Q: What surface does this minibinder cover on its target, a glutamine amidotransferase-related protein from Bradyrhizobium sp.?

The target sequence: KLPIFGVCLGVQAIGEYFGGSLGQLGQPAHGRPSQVKVRGGRLMQNLPDEIVIGRYHSLYVERDSMPDVLNVTASTEDGVAMAIEHETLPVGGVQFHPESLMSLGGEVGLRIVENAFRLGEGMS

The 68-residue starting design: MTERELYNYLRDNGVTLPLIEVDGKEFFLDVAAKGSPTIMVPSFNTRRQVKDMYRLLALYVEREKARQ

Structure prediction before any mutation:
């Protein structure tokens, strides 16, 4: 199977495909930098425990609806899932925009893209 | 680099991006290349966001070439 890396709506589609539900933020994110806590996973390798990224969305995959096969590997302090990754398949994504200038500090966006290209490595 | 130059550079280095239809402000990128992930981006991306993604992908390609 080909690896899949979703961005914003892409990660939402991944979440729904595996059985999760979308929630709506009380206040839409509209281009302000956000601080995100990194908790592991292949997509978040080689990143600090906390990163600053650019968000542009009003919907998100509700954490309480997250199917067992999807791991939340990064989140905001108030628990909004920012990175989701399948347990066994080379499938994952981020709710934020790694291409945004707000996400380029410390090479965060580049590292995430590098990790996305490696999603299929070591899978059998 | 222009958007066209970035697209050609990516294609020449094995990162093939489908052309994005720009009719009514909806589009997405789907990267389908040998060894590459499929990248699913928002349909509401602007041309600036598309160019920024191309630029980020080009930086990745340059970094990988420098490693080898």
């Amino acid at each position: 199977k080909l690896p899949i890396f979703g961005v914003c709506l892409g990660v939402q589609a991944i979440g729904e495909y595996f059985g999760g539900s979308l929630g709506q933020l009380g206040q839409p994110a509209h281009g302000r930098p956000s601080q995100v806590k990194v908790r592991g996973g292949r997509l978040m390798q080689n990143l600090p425990d906390e990163i600053v990224i650019g968000r542009y969305h009003s919907l998100y995959v509700e954490r309480d609806s997250m199917p067992d096969v999807l791991n939340v590997t990064a989140s905001t302090e108030d628990g909004v899932a920012m990175a989701i990754e399948h347990e066994t398949l080379p499938v994952g994504g981020v709710q934020f925009h790694p291409e945004s200038l707000m996400s380029l500090g410390g090479e965060v966006g580049l590292r995430i893209v590098e990790n996305a290209f490696r999603l299929g490595e070591g899978m059998s | 680099m222009t958007e066209r130059e970035l697209y050609n550079y990516l294609r020449d280095n094995g990162v093939t991006l489908p052309l994005i239809e720009v009719d009514g402000k909806e589009f997405f990128l789907d990267v389908a290349a040998k060894g590459s992930p499929t990248i699913m981006v928002p349909s509401f991306n602007t041309r600036r966001q598309v160019k920024d993604m191309y630029r980020l992908l080009a930086l990745y390609v340059e970094r990988e070439k420098a490693r080898q």

A: It covers the target's strand from I4 to V7, the loop around P98 and E99, and a helix carrying V113, E114 and F117. The binder's third strand and the loop before it run along the target strand, while its second helix lies against the target's loop and helix. Plausible as they may be, all structures and binding outcomes here are computed, not measured.

Q: The starting design is the template until a mutant beats it. The first mutant combines T38W and L56W. Loop residue T38 makes backbone hydrogen bonds with target P3 and F5, and helix residue L56 nestles among target P98, E99, G109, L110 and V113. Is it predicted to outperform the template at binding?

A: No, it underperforms, and no reliable pose emerges. Tryptophan may be too large for leucine's niche, but either mutation could be responsible.

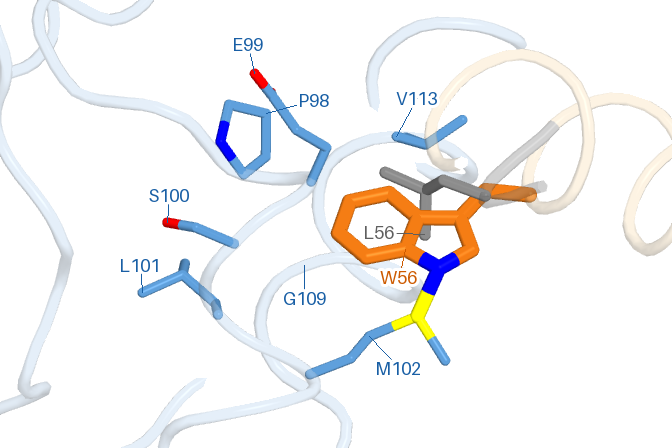
Binder mutation L56W near target P98, E99, G109 and V113, with the old side chain gray, the new one orange and target residues blue. In every panel, a dashed line is a polar contact in that particular model; the text follows the consensus of the predictions, so the two can differ.

Q: L57, on the same helix, rests on target F117. Assuming L57Q were built, would it beat the template?

A: Probably not; it is predicted to fall short, with its placement uncertain. A polar amide is likely a poor substitute for leucine against an aromatic ring.

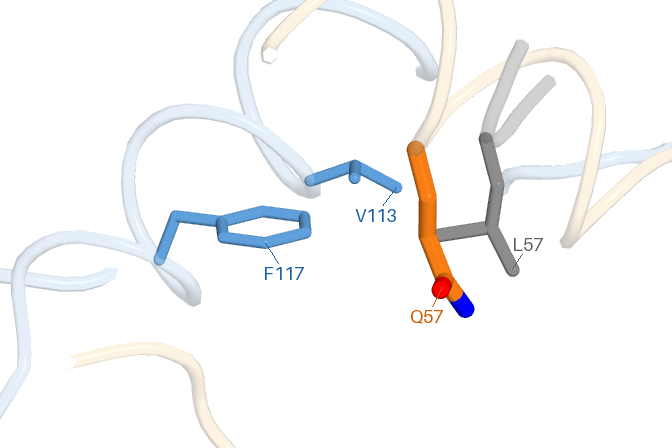
Binder mutation L57Q with target V113 and F117.

Q: Strand residue M40 pairs its backbone with target F5 and V7 and touches G6 and G10. Helix residue Y60 lies on target V113, E114 and F117. For binding, is M40Y with Y60W an upgrade or a downgrade?

A: A predicted downgrade, with no trustworthy pose. Larger rings might crowd the interface, though their effects cannot be separated.

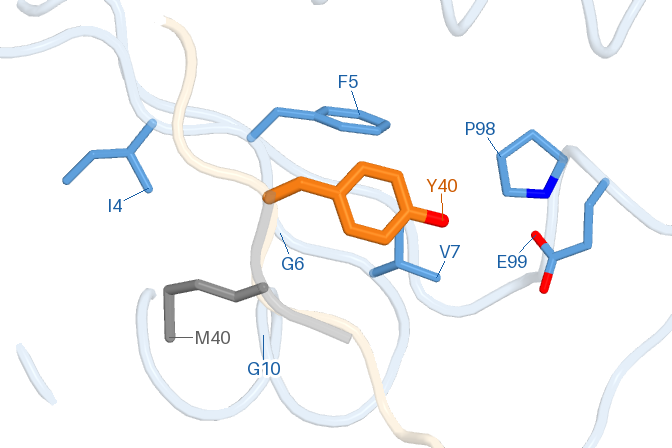
Binder mutation M40Y near target F5, G6, V7 and G10.

Q: Loop residue P37 touches target P3, F5, A116 and F117, and strand residue P42 touches target C8, L9 and H97. Tell me whether P37E with P42V leaves binding better or worse.

A: Far better in the prediction, so this becomes the template. The binder shifts: E37 touches only target P3, and V42 meets V7. Binder F28 gains target L9, A33 reaches F117, and S36 hydrogen-bonds to the F117 backbone, while V15 leaves F117. The strand pairing slides by one residue, from binder positions 38 and 40 to 39 and 41. Proline lacks a backbone NH and suits strands poorly, so removing it may allow better pairing, but neither mutation can be credited alone.

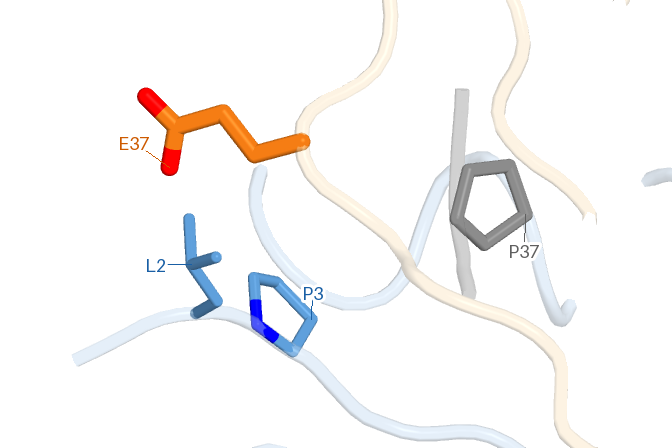
Binder mutation P37E near target L2 and P3, with the old binder laid onto the new pose.

Q: On the strand, V42 now touches target V7, and F44 touches target E99. Is V42W with F44K predicted to outperform the template?

A: No, it underperforms badly. W42 reaches target F5, V7, P98, E99 and V113 and hydrogen-bonds to E99, while K44 has no lasting contact. The indole may crowd the site, or the lost phenylalanine may matter. Touching more residues does not guarantee a better design.

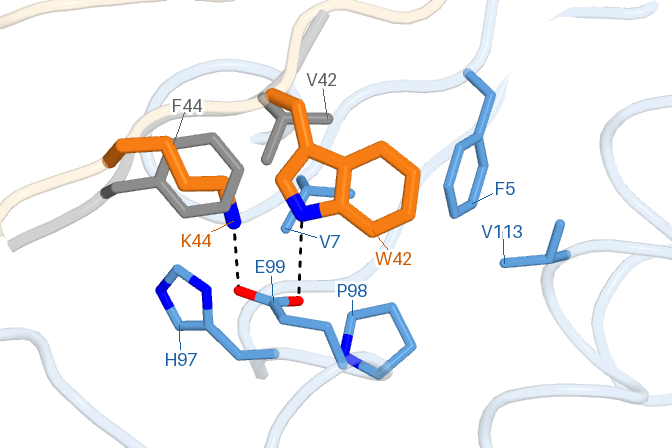
Binder mutations V42W and F44K near target F5, V7, P98, E99 and V113.

Q: In this pose, T38 touches target P3, A116 and F117 and hydrogen-bonds to the A116 backbone. If T38V were built, would it beat the template?

A: Probably not; it is expected to fall short. V38 touches target P3, I4 and F117 but loses the hydrogen bond, and binder F28 and F44 lose their contacts. Valine has nearly threonine's shape, so the missing hydroxyl is the likely cause.

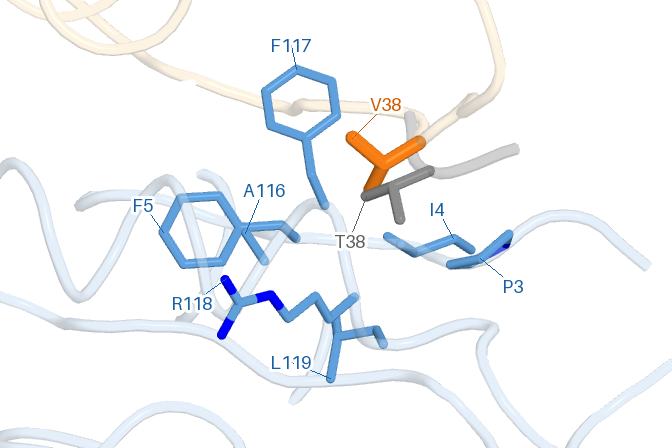
Binder mutation T38V near target P3, I4, A116 and F117.

Q: Strand residue I39 touches target L2 and pairs its backbone with P3 and F5. Is I39V an upgrade or a downgrade?

A: A predicted upgrade, and the new template. V39 keeps the pairing and gives up L2. Valine suits strands well, but the contacts do not explain the gain.

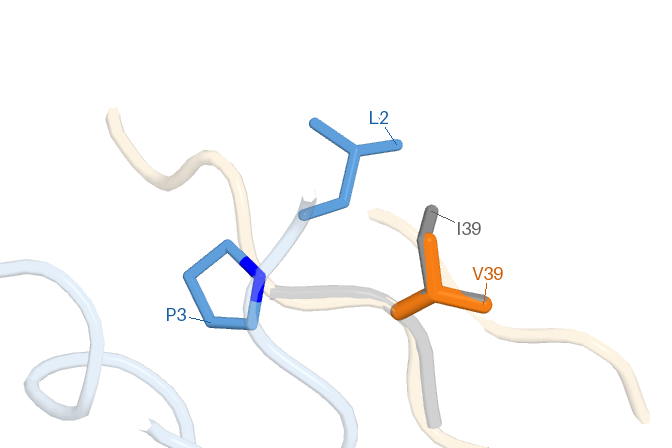
Binder mutation I39V with target L2 and P3.

Q: Helix residue M53 leans on target E99. Does M53F leave binding better or worse?

A: Better, by the prediction, and it joins the template. F53 also rests on target E99. Its rigid ring may fill the space beside that loop more snugly than flexible methionine.

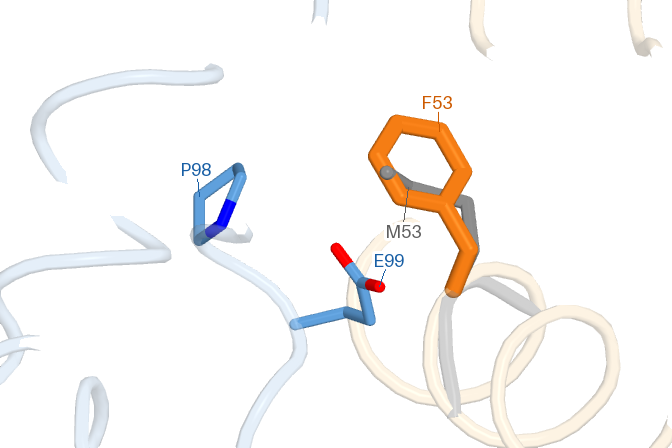
Binder mutation M53F with target P98 and E99.

Q: A58, on the same helix, has no lasting target contact. Is A58M predicted to outperform the template?

A: No, they perform alike, so the template stays. M58 finds no partner either, presumably because it lies away from the interface.

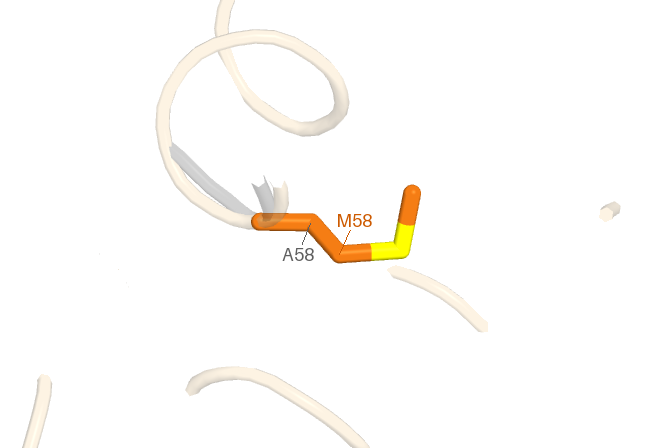
Binder mutation A58M, with no target residue close enough to draw.

Q: F28, on the second strand, touches target L9, and F53 touches target E99. Assuming F28N with F53Y were built, would it beat the template?

A: Probably not; it is predicted to fall short. N28 lets go of L9, Y53 stays on E99, and binder S43 loses its backbone hydrogen bond to target V7. Either the lost hydrophobic contact or the added hydroxyl could be the cost.

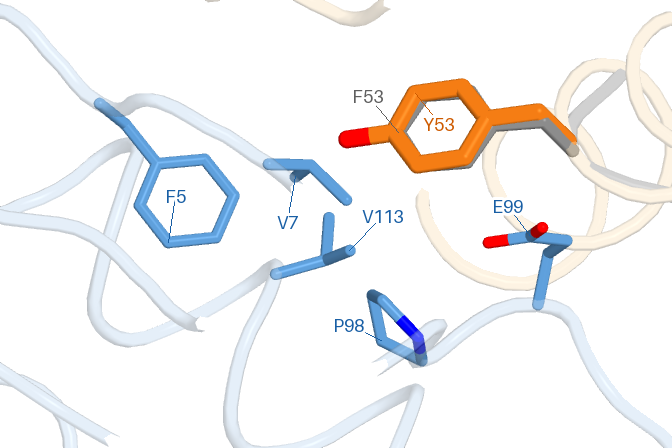
Binder mutation F53Y near target V7, P98 and E99.

Q: Helix residue E64 sits near target E114, a like charge. Is E64D an upgrade or a downgrade?

A: Neither; a sideways move in the prediction. The shorter D64 stays clear of the target, which suggests the repulsion costs little.

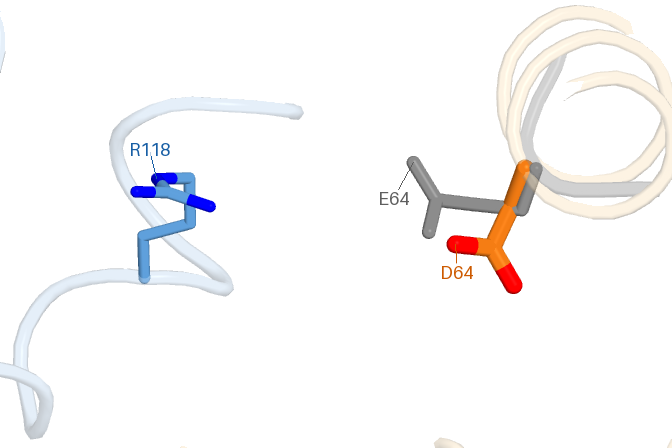
Binder mutation E64D with target R118.

Q: Loop residue A33 touches target F117, and helix residue R63 forms salt bridges with target E107 and E114. Tell me whether A33W with R63Y binds better or worse.

A: Neither; predicted binding looks about equal. W33 stays on F117, while Y63 only grazes target L110, R111 and E114. The salt bridges may be dispensable, or the tryptophan may offset their loss.

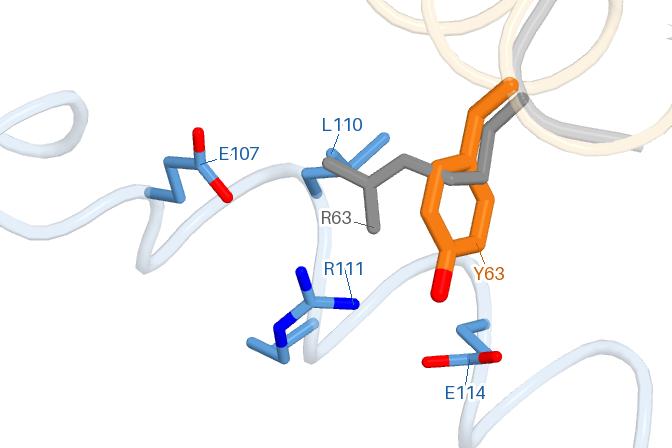
Binder mutation R63Y near target E107, L110, R111 and E114.

Q: Strand residue V41 pairs its backbone with target F5 and V7. Is V41A expected to outperform the template?

A: No, they perform alike. A41 keeps the pairing, although binder M40 slips off target V113. This position seems to work mainly through its backbone.

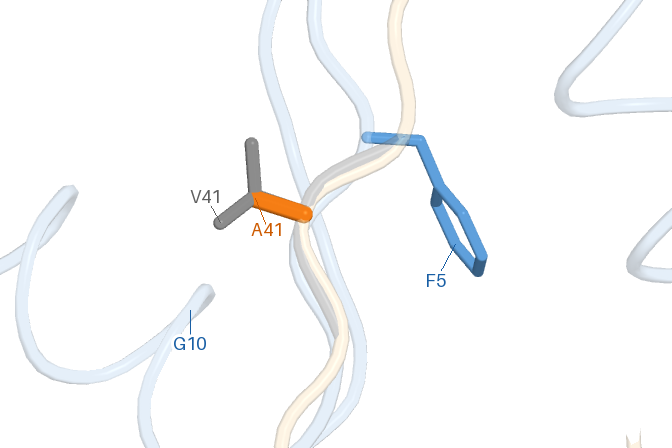
Binder mutation V41A with target F5 and G10.

Q: Back to R63 and its salt bridges with target E107 and E114. If R63K were built, would it beat the template?

A: Probably not; they are predicted to be even. K63 bridges to E114 alone, so the link to E107 appears to add little.

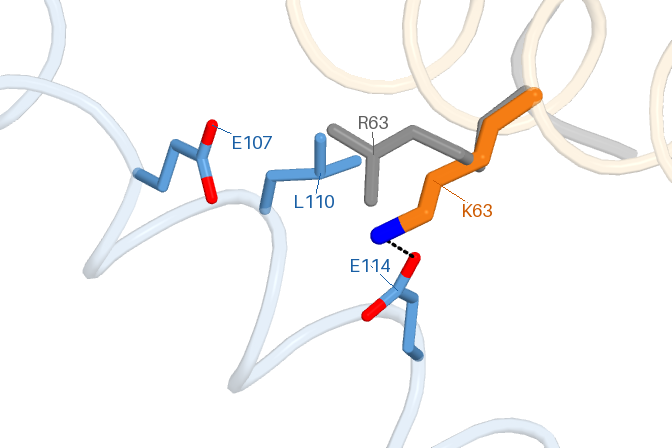
Binder mutation R63K with target E107, L110 and E114.

Q: The template still has F28 against target L9. Is F28W an upgrade or a downgrade?

A: Neither, as predicted binding is about level. W28 keeps L9 and adds target G10, and binder E26 also reaches L9. Either ring seems to cover the leucine adequately.

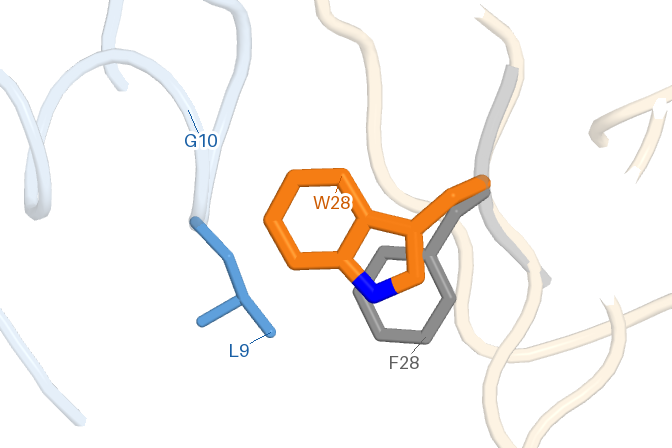
Binder mutation F28W with target L9 and G10.

Q: F53 rests on the acidic target residue E99. Does F53K leave binding better or worse?

A: Far worse in the prediction, even though K53 forms a salt bridge with E99. The binder shifts: F28 leaves target L9, A33 leaves F117, and S36 loses its hydrogen bond, while A32 and K34 meet F117 instead. The position probably needs nonpolar bulk, and an ion pair may not repay the cost of shielding charges from water.

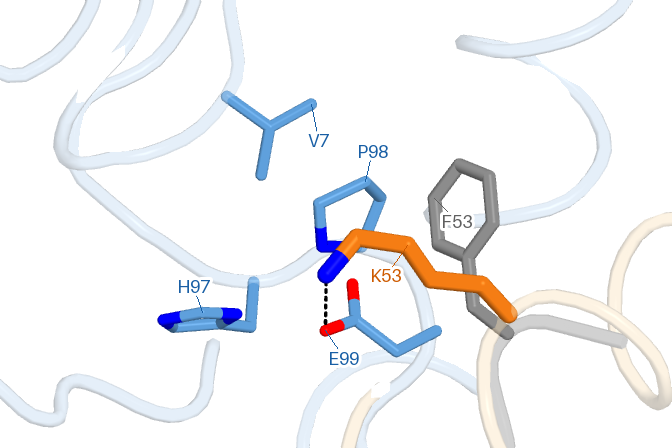
Binder mutation F53K near target V7, H97, P98 and E99.

Q: Strand residue M40 now lies against target F5, V113 and F117, and E64 remains near target E114. Is M40W with E64R predicted to outperform the template?

A: No, it underperforms by a wide margin. W40 keeps those contacts and adds target A116, but R64 finds no steady partner. Binder E37 loses target P3, and T38 loses F117. The indole may wedge the neighbouring loop out of place, though the arginine cannot be ruled out.

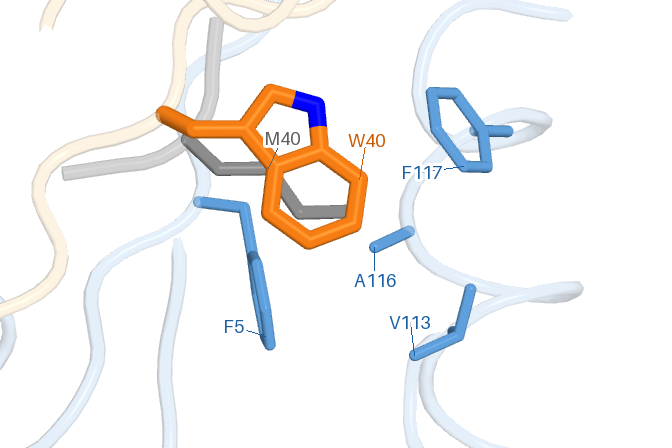
Binder mutation M40W with target F5, V113, A116 and F117.

Q: Helix residue D52 touches target E99. Assuming D52S were built, would it beat the template?

A: Probably not; the prediction has them even. S52 still touches E99, so removing the negative charge seems to matter little.

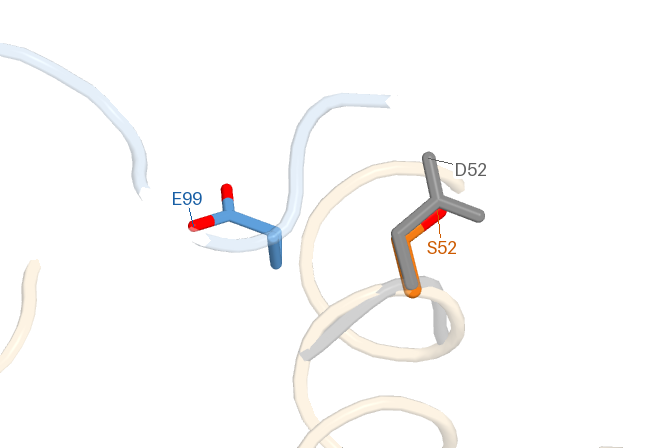
Binder mutation D52S with target E99.

Q: Which design is best overall?

A: The template carrying P37E, P42V, I39V and M53F. It is predicted to bind far better than the starting design, with a confidently modelled interface.

Its sequence: MTERELYNYLRDNGVTLPLIEVDGKEFFLDVAAKGSETVMVVSFNTRRQVKDFYRLLALYVEREKARQ

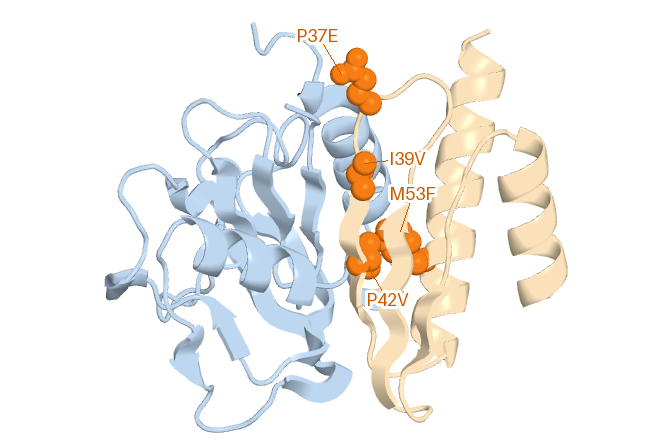
The final complex, with the target pale blue, the binder pale orange and side chains that differ from the start as orange spheres.

Q: What does this target want from a binder?

A: The predictions favor a strand that pairs with target P3, F5 and V7 through binder residues 39, 41 and 43. Valine suits 39, alanine suffices at 41, and glutamate at 37 with valine at 42 is preferred to the prolines. The hydroxyl of T38 appears worth keeping for the target's A116 backbone.

They also favor nonpolar cover for target F5, V113, F117 and the loop around E99, supplied by binder M40, F53, L56, L57 and Y60, with an aromatic ring at 28 over target L9. Binder positions 52, 58, 63 and 64 look more tolerant, and adjusting their charge or size brings no predicted gain.

Avoid lysine at 53, even with an acid beside it, and glutamine at 57. Be wary of larger rings at 38, 40, 42, 56 and 60: every mutant carrying one is predicted to bind worse, although each has a second mutation too.